# Nanobody mutations at the surface of a ferredoxin

A proline, flanked by a cysteine and a tyrosine, marks one loop of our target, a 4Fe-4S ferredoxin from Pseudomonadota. The binder is a nanobody. All structures and binding changes here are computed predictions rather than experimental observations.

Target sequence: MSDSCSNEAGRVFPDINRNKCEAKGDCIDVCPYNVFEILPLKSEDKVEQSFIGKIKTWVHGGKQAYAVRAEDCHGCNLCARACPEKAITLRAVST

Starting nanobody: DVQLQASGGGSVQAGGSLRLSCVASQNDSPIEWGGWYRQVPGSQRERVALIHNEIQVYAGSVEGRFTISRDNAKNSIYLQMNNLKPEDSAVYYCRALIDKMYWGQGTQVTVSS

Structure prediction before any mutation:
Amino acid sequence: MSDSCSNEAGRVFPDINRNKCEAKGDCIDVCPYNVFEILPLKSEDKVEQSFIGKIKTWVHGGKQAYAVRAEDCHGCNLCARACPEKAITLRAVST
Amino acid sequence: DVQLQASGGGSVQAGGSLRLSCVASQNDSPIEWGGWYRQVPGSQRERVALIHNEIQVYAGSVEGRFTISRDNAKNSIYLQMNNLKPEDSAVYYCRALIDKMYWGQGTQVTVSS
């Protein structure tokens, strides 16, 4: 995987696994483009969580990492590499 | 495992300068991402700067005064701190992404009026 950021934003987005994310904020720390925030788990994402994922989120204060500015993602892959839970995968933006 | 050794802290008067160094020991892999953080007792550790390739990002409170740099030939990350203010007093920590994320131990910076 390339660790170089592309010159063009918006070709990929970070896909965050709601069952693995523990809201530790390493993705926020490493991202040069301010793509992420820690927010309360959204209701639509809670429906898709496993039982264990729901427990993990509750233990960590009901919060998750969200790619709130995904359009600014330059595909650096730093967030994926820095995440201790390996919760983040970069995926191509579909048209 | 890689060990990060932070150094260069000390006491200076307001308006002064310090240069922090962070050396990755026993490492054949490049430092791909580097960061400096600071922590005042009783507060959370805050990121003051990051560097990745040609990209540097700074906290607003230090922008224009601090410069982060990297020298992979020396396995080192630096923080040049100019025009220091008393509110810059903190323990400073380096962090690096090499094969994984590592923390260095802290180095104390004290800025007196």

Numbering runs sequentially along each chain, without antibody conventions. Every mutation is in the binder, and each mutant is compared with the parent sequence, the best design so far.

## W33R

Q: W33 in CDR1 packs against target V30 and L78 and hydrogen-bonds to the V30 backbone. Does W33R raise, lower or preserve predicted binding?

A: It lowers it sharply, and no reliable pose emerges. A charged side chain probably suits this hydrophobic patch poorly.

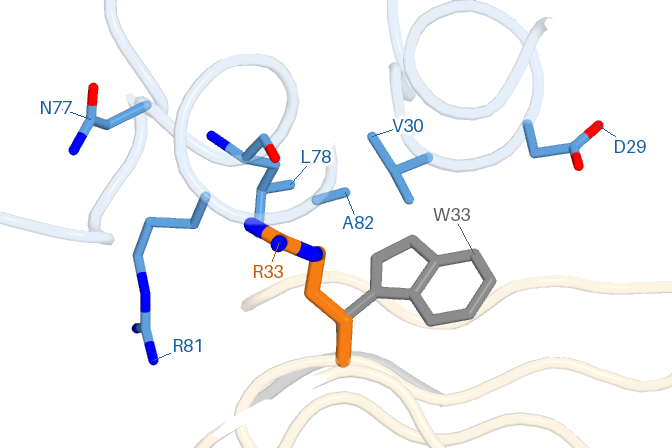
W33R is laid onto the parent's pose near target V30, L78 and R81, with the old side chain gray, the new one orange and target residues blue. These views use one predicted model apiece and draw its polar contacts as dashes; only those that persist from model to model count as bonds in the text.

## S29P+N53G

Q: S29 in CDR1 makes no lasting target contact, and N53 in CDR2 only grazes target D3 and S4. Is S29P+N53G predicted to be favourable or unfavourable?

A: Neither; it looks neutral. Neither new residue engages the target, and there was apparently little to lose.

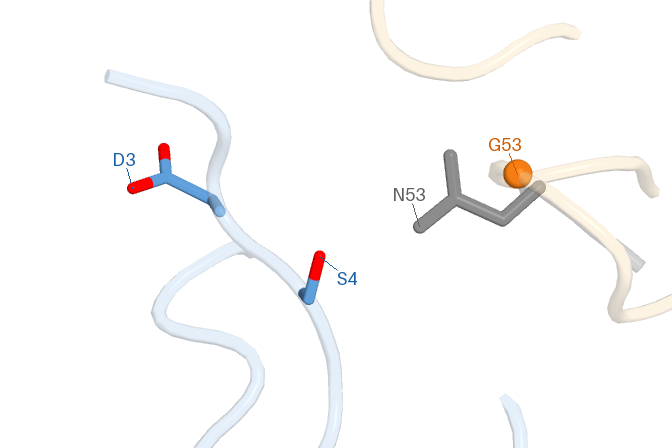
N53G is shown beside target D3 and S4.

## N53G+E54G

Q: N53 brushes target D3 and S4, while its CDR2 neighbour E54 has no steady partner. Is the binder improved by N53G+E54G?

A: It appears not; predicted binding hardly changes. The glycines make no stable contacts, and binder I55 slips off target P32. Both side chains seem dispensable in this parent.

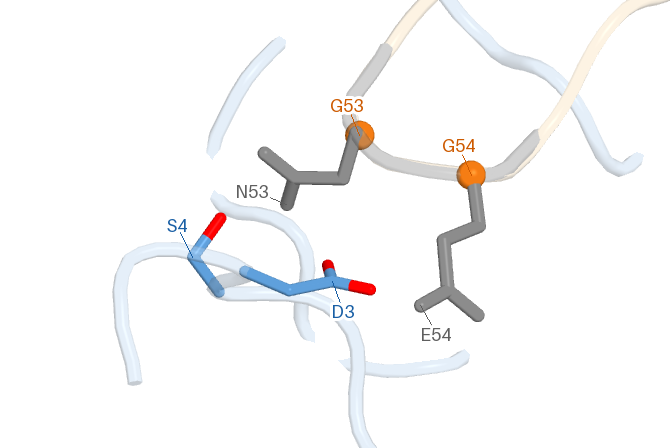
N53G+E54G is shown near target D3 and S4.

## H52R

Q: H52 in CDR2 hydrogen-bonds to the backbone of target D3 and rests on target L78. With H52R, is the binder expected to hold on any differently?

A: Yes, it loses much of its predicted hold and has no dependable pose. Despite the acidic D3 nearby, a long arginine may be unable to reproduce the compact ring's bonding and packing.

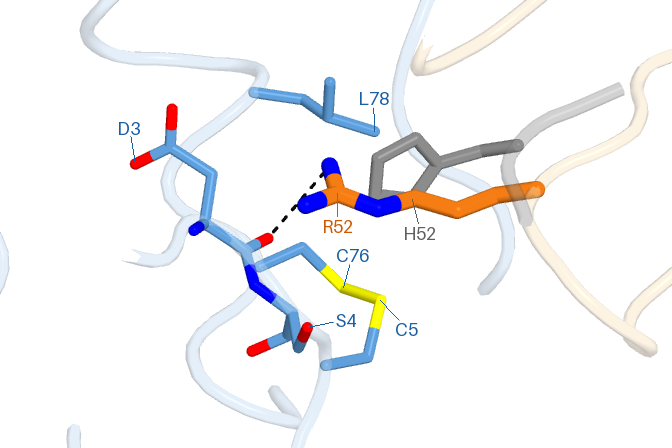
H52R is shown among target D3, C5 and L78.

## I98F

Q: I98 in CDR3 hydrogen-bonds through its own backbone to target R81. Were the binder to carry I98F, how would it fare against the parent sequence?

A: Likely better. F98 keeps the backbone bond, binder L97 gains packing on target A82, and binder I55 leaves target P32. The ring has no evident contact of its own, so it may act by shifting CDR3. I98F is carried forward.

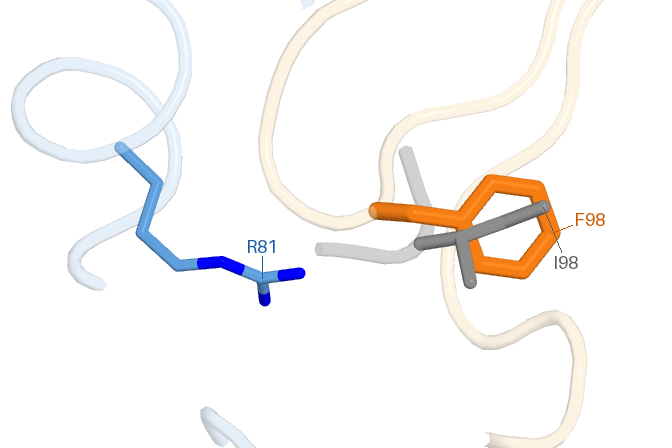
I98F is shown beside target R81.

## L50I+N53G

Q: L50 in CDR2 packs on target P32, and N53 skims target D3 and S4. Does L50I+N53G raise, lower or preserve predicted binding?

A: It preserves it. I50 still meets P32, while G53 has no partner. Binder framework residues Y37 and R47 gain hydrogen bonds to the backbones of target D29 and C31, respectively, without a net benefit. The similarly sized isoleucine seems an adequate substitute, but the parent stays.

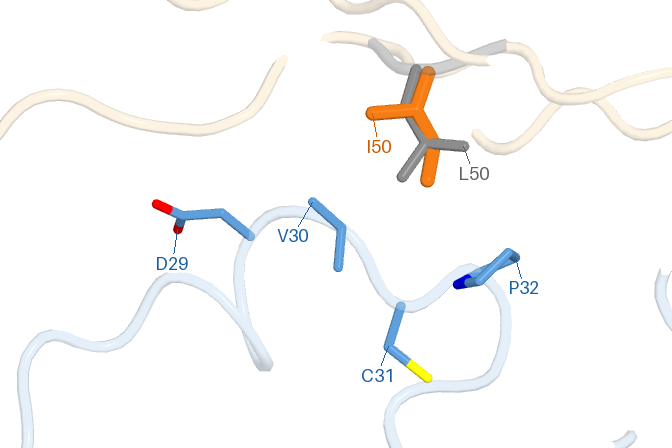
L50I is shown with target D29, V30, C31 and P32.

## W33M+R95Y

Q: W33 covers target V30 and L78 and bonds to the V30 backbone, while R95 in CDR3 forms salt bridges with target D26 and D29. Is W33M+R95Y predicted to be favourable or unfavourable?

A: Favourable. M33 keeps the hydrophobic packing without the hydrogen bond, and Y95 lies against D29 and bonds to its backbone. Binder R45 now forms a salt bridge with D29. Binder R47 packs on D29 and moves its hydrogen bond to the target I28 backbone, while binder E32 loses its salt bridge to target R81.

The framework arginine may compensate for the charge removed at 95, though neither mutation can be credited alone. Both join the parent sequence.

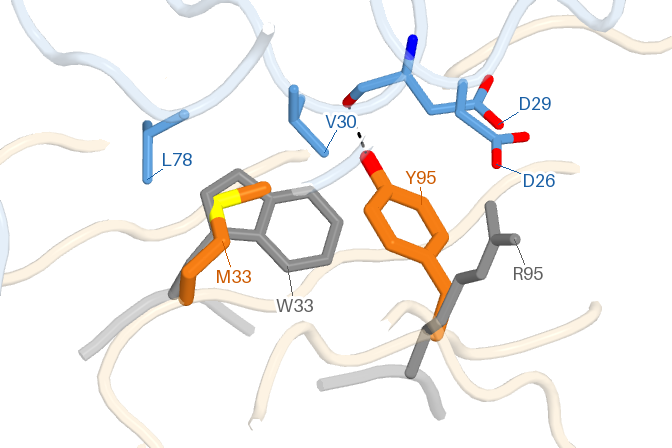
W33M+R95Y is shown with target D26, D29, V30 and L78.

## L97D

Q: L97 in CDR3 packs against target L78, R81 and A82. Is the binder improved by L97D?

A: It appears not; predicted binding worsens greatly. D97 retains L78 and forms a salt bridge with R81, but sits near the like charge of target D3. Binder H52 loses its bond to D3, I55 leaves target C5, and the backbone bond to R81 passes from binder F98 to D99. New packing by binder Y95 and W103 on target V30 does not compensate. Repulsion and lost hydrophobic cover probably outweigh the salt bridge.

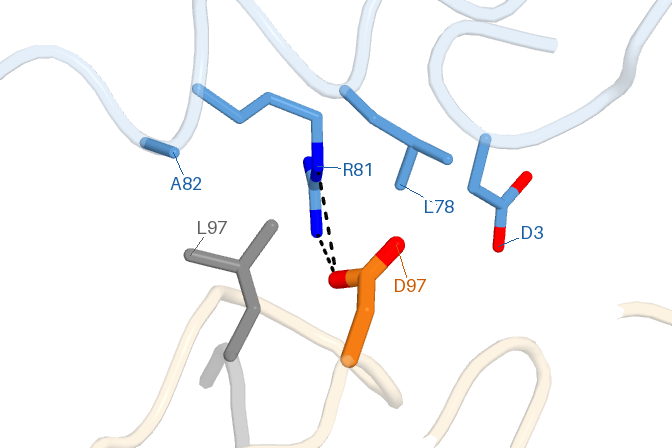
L97D is shown among target D3, L78, R81 and A82.

## L50T+L97Y

Q: L50 now touches target V30 and P32, and L97 sits on target L78, R81 and A82. With L50T+L97Y, is the binder expected to hold on any differently?

A: Yes, its predicted hold is far weaker, with no convincing pose. Threonine offers less hydrophobic surface and tyrosine needs more room; either could be responsible.

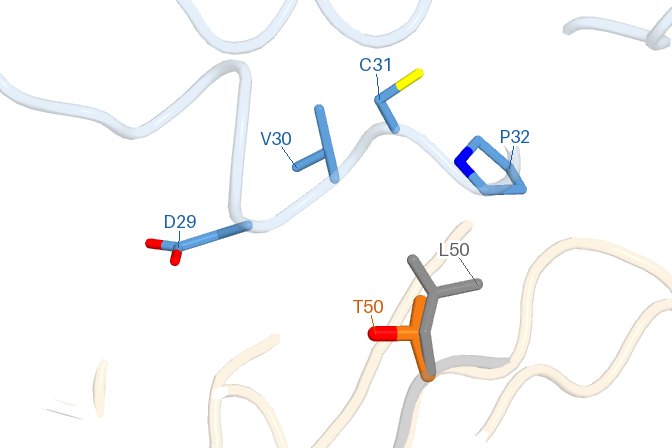
L50T is laid onto the parent's pose near target V30 and P32.

## L50W+Y95F

Q: L50 rests on target V30 and P32, while Y95 packs on target D29 and bonds to its backbone. How would L50W+Y95F fare against the parent sequence?

A: Likely far worse, and its placement is uncertain. Tryptophan may crowd P32, and phenylalanine lacks the hydroxyl that probably supplies the bond to D29. Their effects cannot be separated.

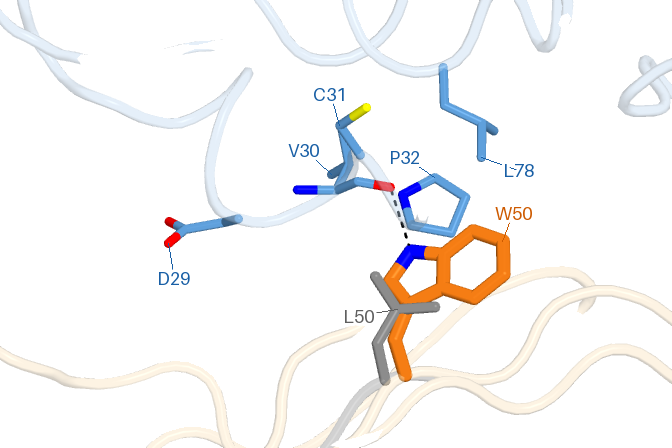
L50W is shown near target V30, P32 and L78.

## V57Y+L97T

Q: V57 in CDR2 packs on target P32, and L97 covers target L78, R81 and A82. Does V57Y+L97T raise, lower or preserve predicted binding?

A: It lowers it steeply, leaving no trustworthy pose. Extra bulk at 57, a shorter and more polar residue at 97, or both may spoil the fit.

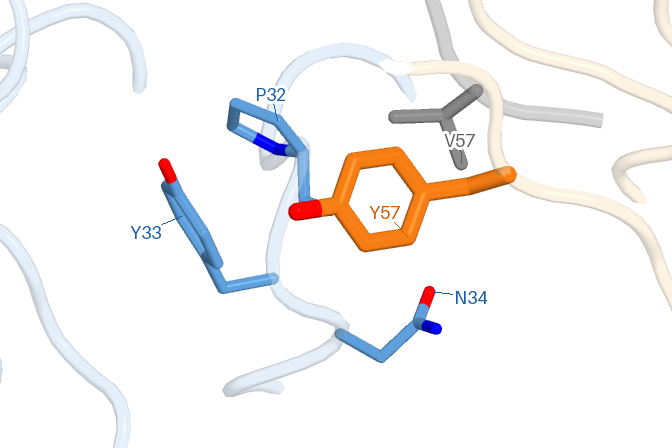
V57Y is shown beside target P32, Y33 and N34.

## V57I

Q: V57 lies against the ring of target P32. Is V57I alone predicted to be favourable or unfavourable?

A: Unfavourable. I57 still packs on P32, so the contacts do not explain the decline. Space here may be too tight for another carbon.

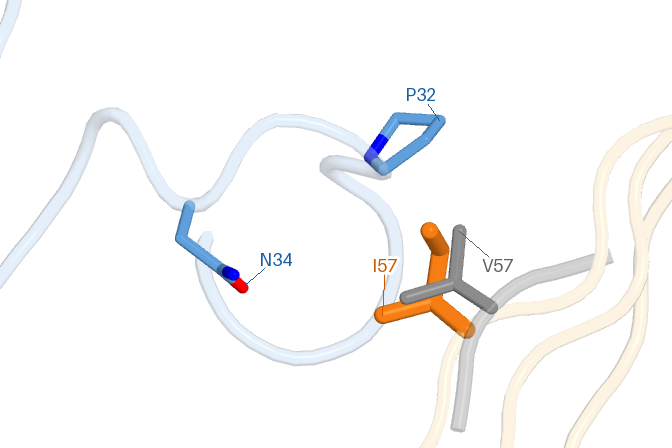
V57I is shown with target P32 and N34.

## L50I+F98V

Q: L50 contacts target V30 and P32, and the F98 backbone bonds to target R81. Is the binder improved by L50I+F98V?

A: It appears so in the prediction. I50 keeps P32 but leaves V30, and V98 preserves the backbone bond. Binder E32 gains packing on R81 and a hydrogen bond to the target D3 backbone, despite approaching that residue's negative charge.

A subtle repositioning may explain the gain. L50I looked neutral alongside N53G, but in a different parent, so the credit remains unassigned. Both mutations are carried forward.

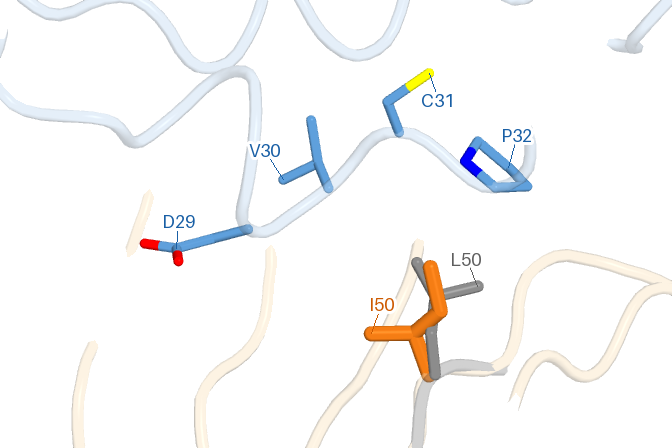
L50I is shown near target V30, C31 and P32.

## Y95P+L97F

Q: Y95 packs on and bonds to target D29, while L97 meets target L78, R81 and A82. With Y95P+L97F, is the binder expected to hold on any differently?

A: Yes, its predicted hold drops drastically, and no clear pose remains. Proline removes the tyrosine's ring and hydroxyl and may distort the base of CDR3. Phenylalanine may also fit poorly at 97.

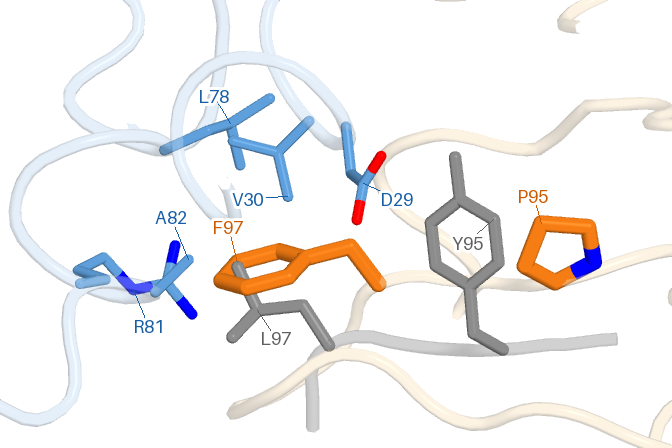
Y95P+L97F is shown with target D29, V30, L78, R81 and A82.

## N53G+L97Y

Q: In this parent, N53 hydrogen-bonds to the target D3 backbone, and L97 packs on target L78, R81 and A82. How would N53G+L97Y fare by comparison?

A: Likely much worse. Y97 touches the same residues, but G53 loses the bond. Binder E32 loses its hydrogen bond to target S2 and its packing on R81, and binder R47 lifts off target D29. Tyrosine's bulk is a plausible cause, yet N53 now has a contact to lose, so N53G may contribute.

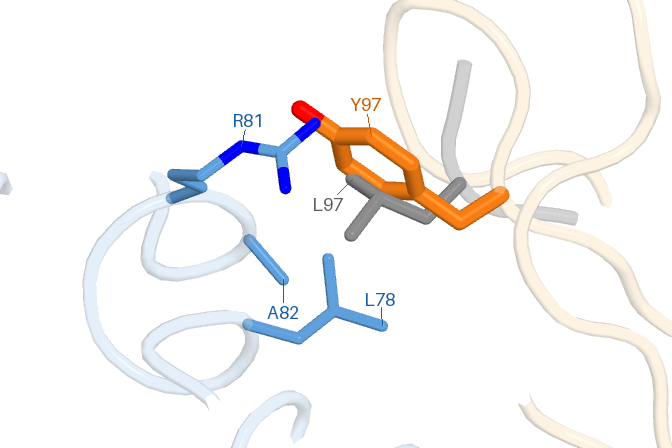
L97Y is shown against target L78, R81 and A82.

## V57I with I50 and V98

Q: V57 still packs on target P32, now alongside binder I50. Does V57I raise, lower or preserve predicted binding in this parent?

A: It lowers it substantially. I57 keeps P32, while binder E32 loses its hydrogen bond to target S2. The larger side chain may nudge the whole binder, though the contacts hardly explain so large a drop.

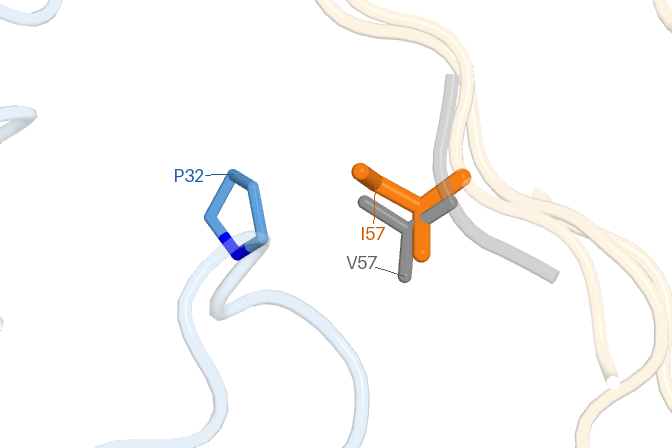
V57I is shown beside target P32.

## What this target wants from a binder

The best design is the L50I+F98V mutant, which differs from the start by W33M+L50I+R95Y+I98V. It is predicted to bind far better than the starting nanobody, with a confidently modelled interface.

Final nanobody: DVQLQASGGGSVQAGGSLRLSCVASQNDSPIEMGGWYRQVPGSQRERVAIIHNEIQVYAGSVEGRFTISRDNAKNSIYLQMNNLKPEDSAVYYCYALVDKMYWGQGTQVTVSS

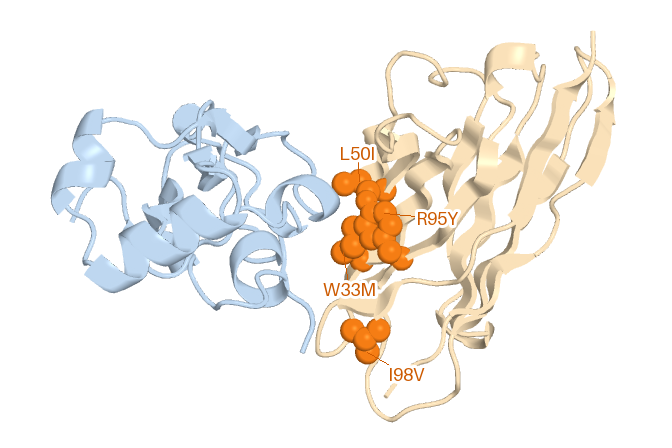
The final complex shows the target in pale blue, the binder in pale orange and the side chains that differ from the start as orange spheres.

The predictions favour flexible, nonpolar side chains over target V30, L78 and A82, supplied by binder M33, L97 and M101. Every mutant replacing L97 fares far worse, although only L97D tests that position alone. Around target P32, they favour modest aliphatic residues: leucine or isoleucine at binder position 50 and valine at 57.

Polar contacts surround this core. Target D29 is met by binder Y95 and the framework arginines R45 and R47. Binder E32, H52 and N53 bond to the target D3 backbone, with E32 also reaching target S2 and R81. Binder position 98 holds R81 through its backbone and accepts several hydrophobic side chains.

The predictions argue against arginine at binder positions 33 and 52, aspartate at 97 and even slight enlargement at 57. Less certainly, because the mutations come in pairs, they discourage aromatic residues at 50 and 97, threonine at either, and phenylalanine or proline at 95.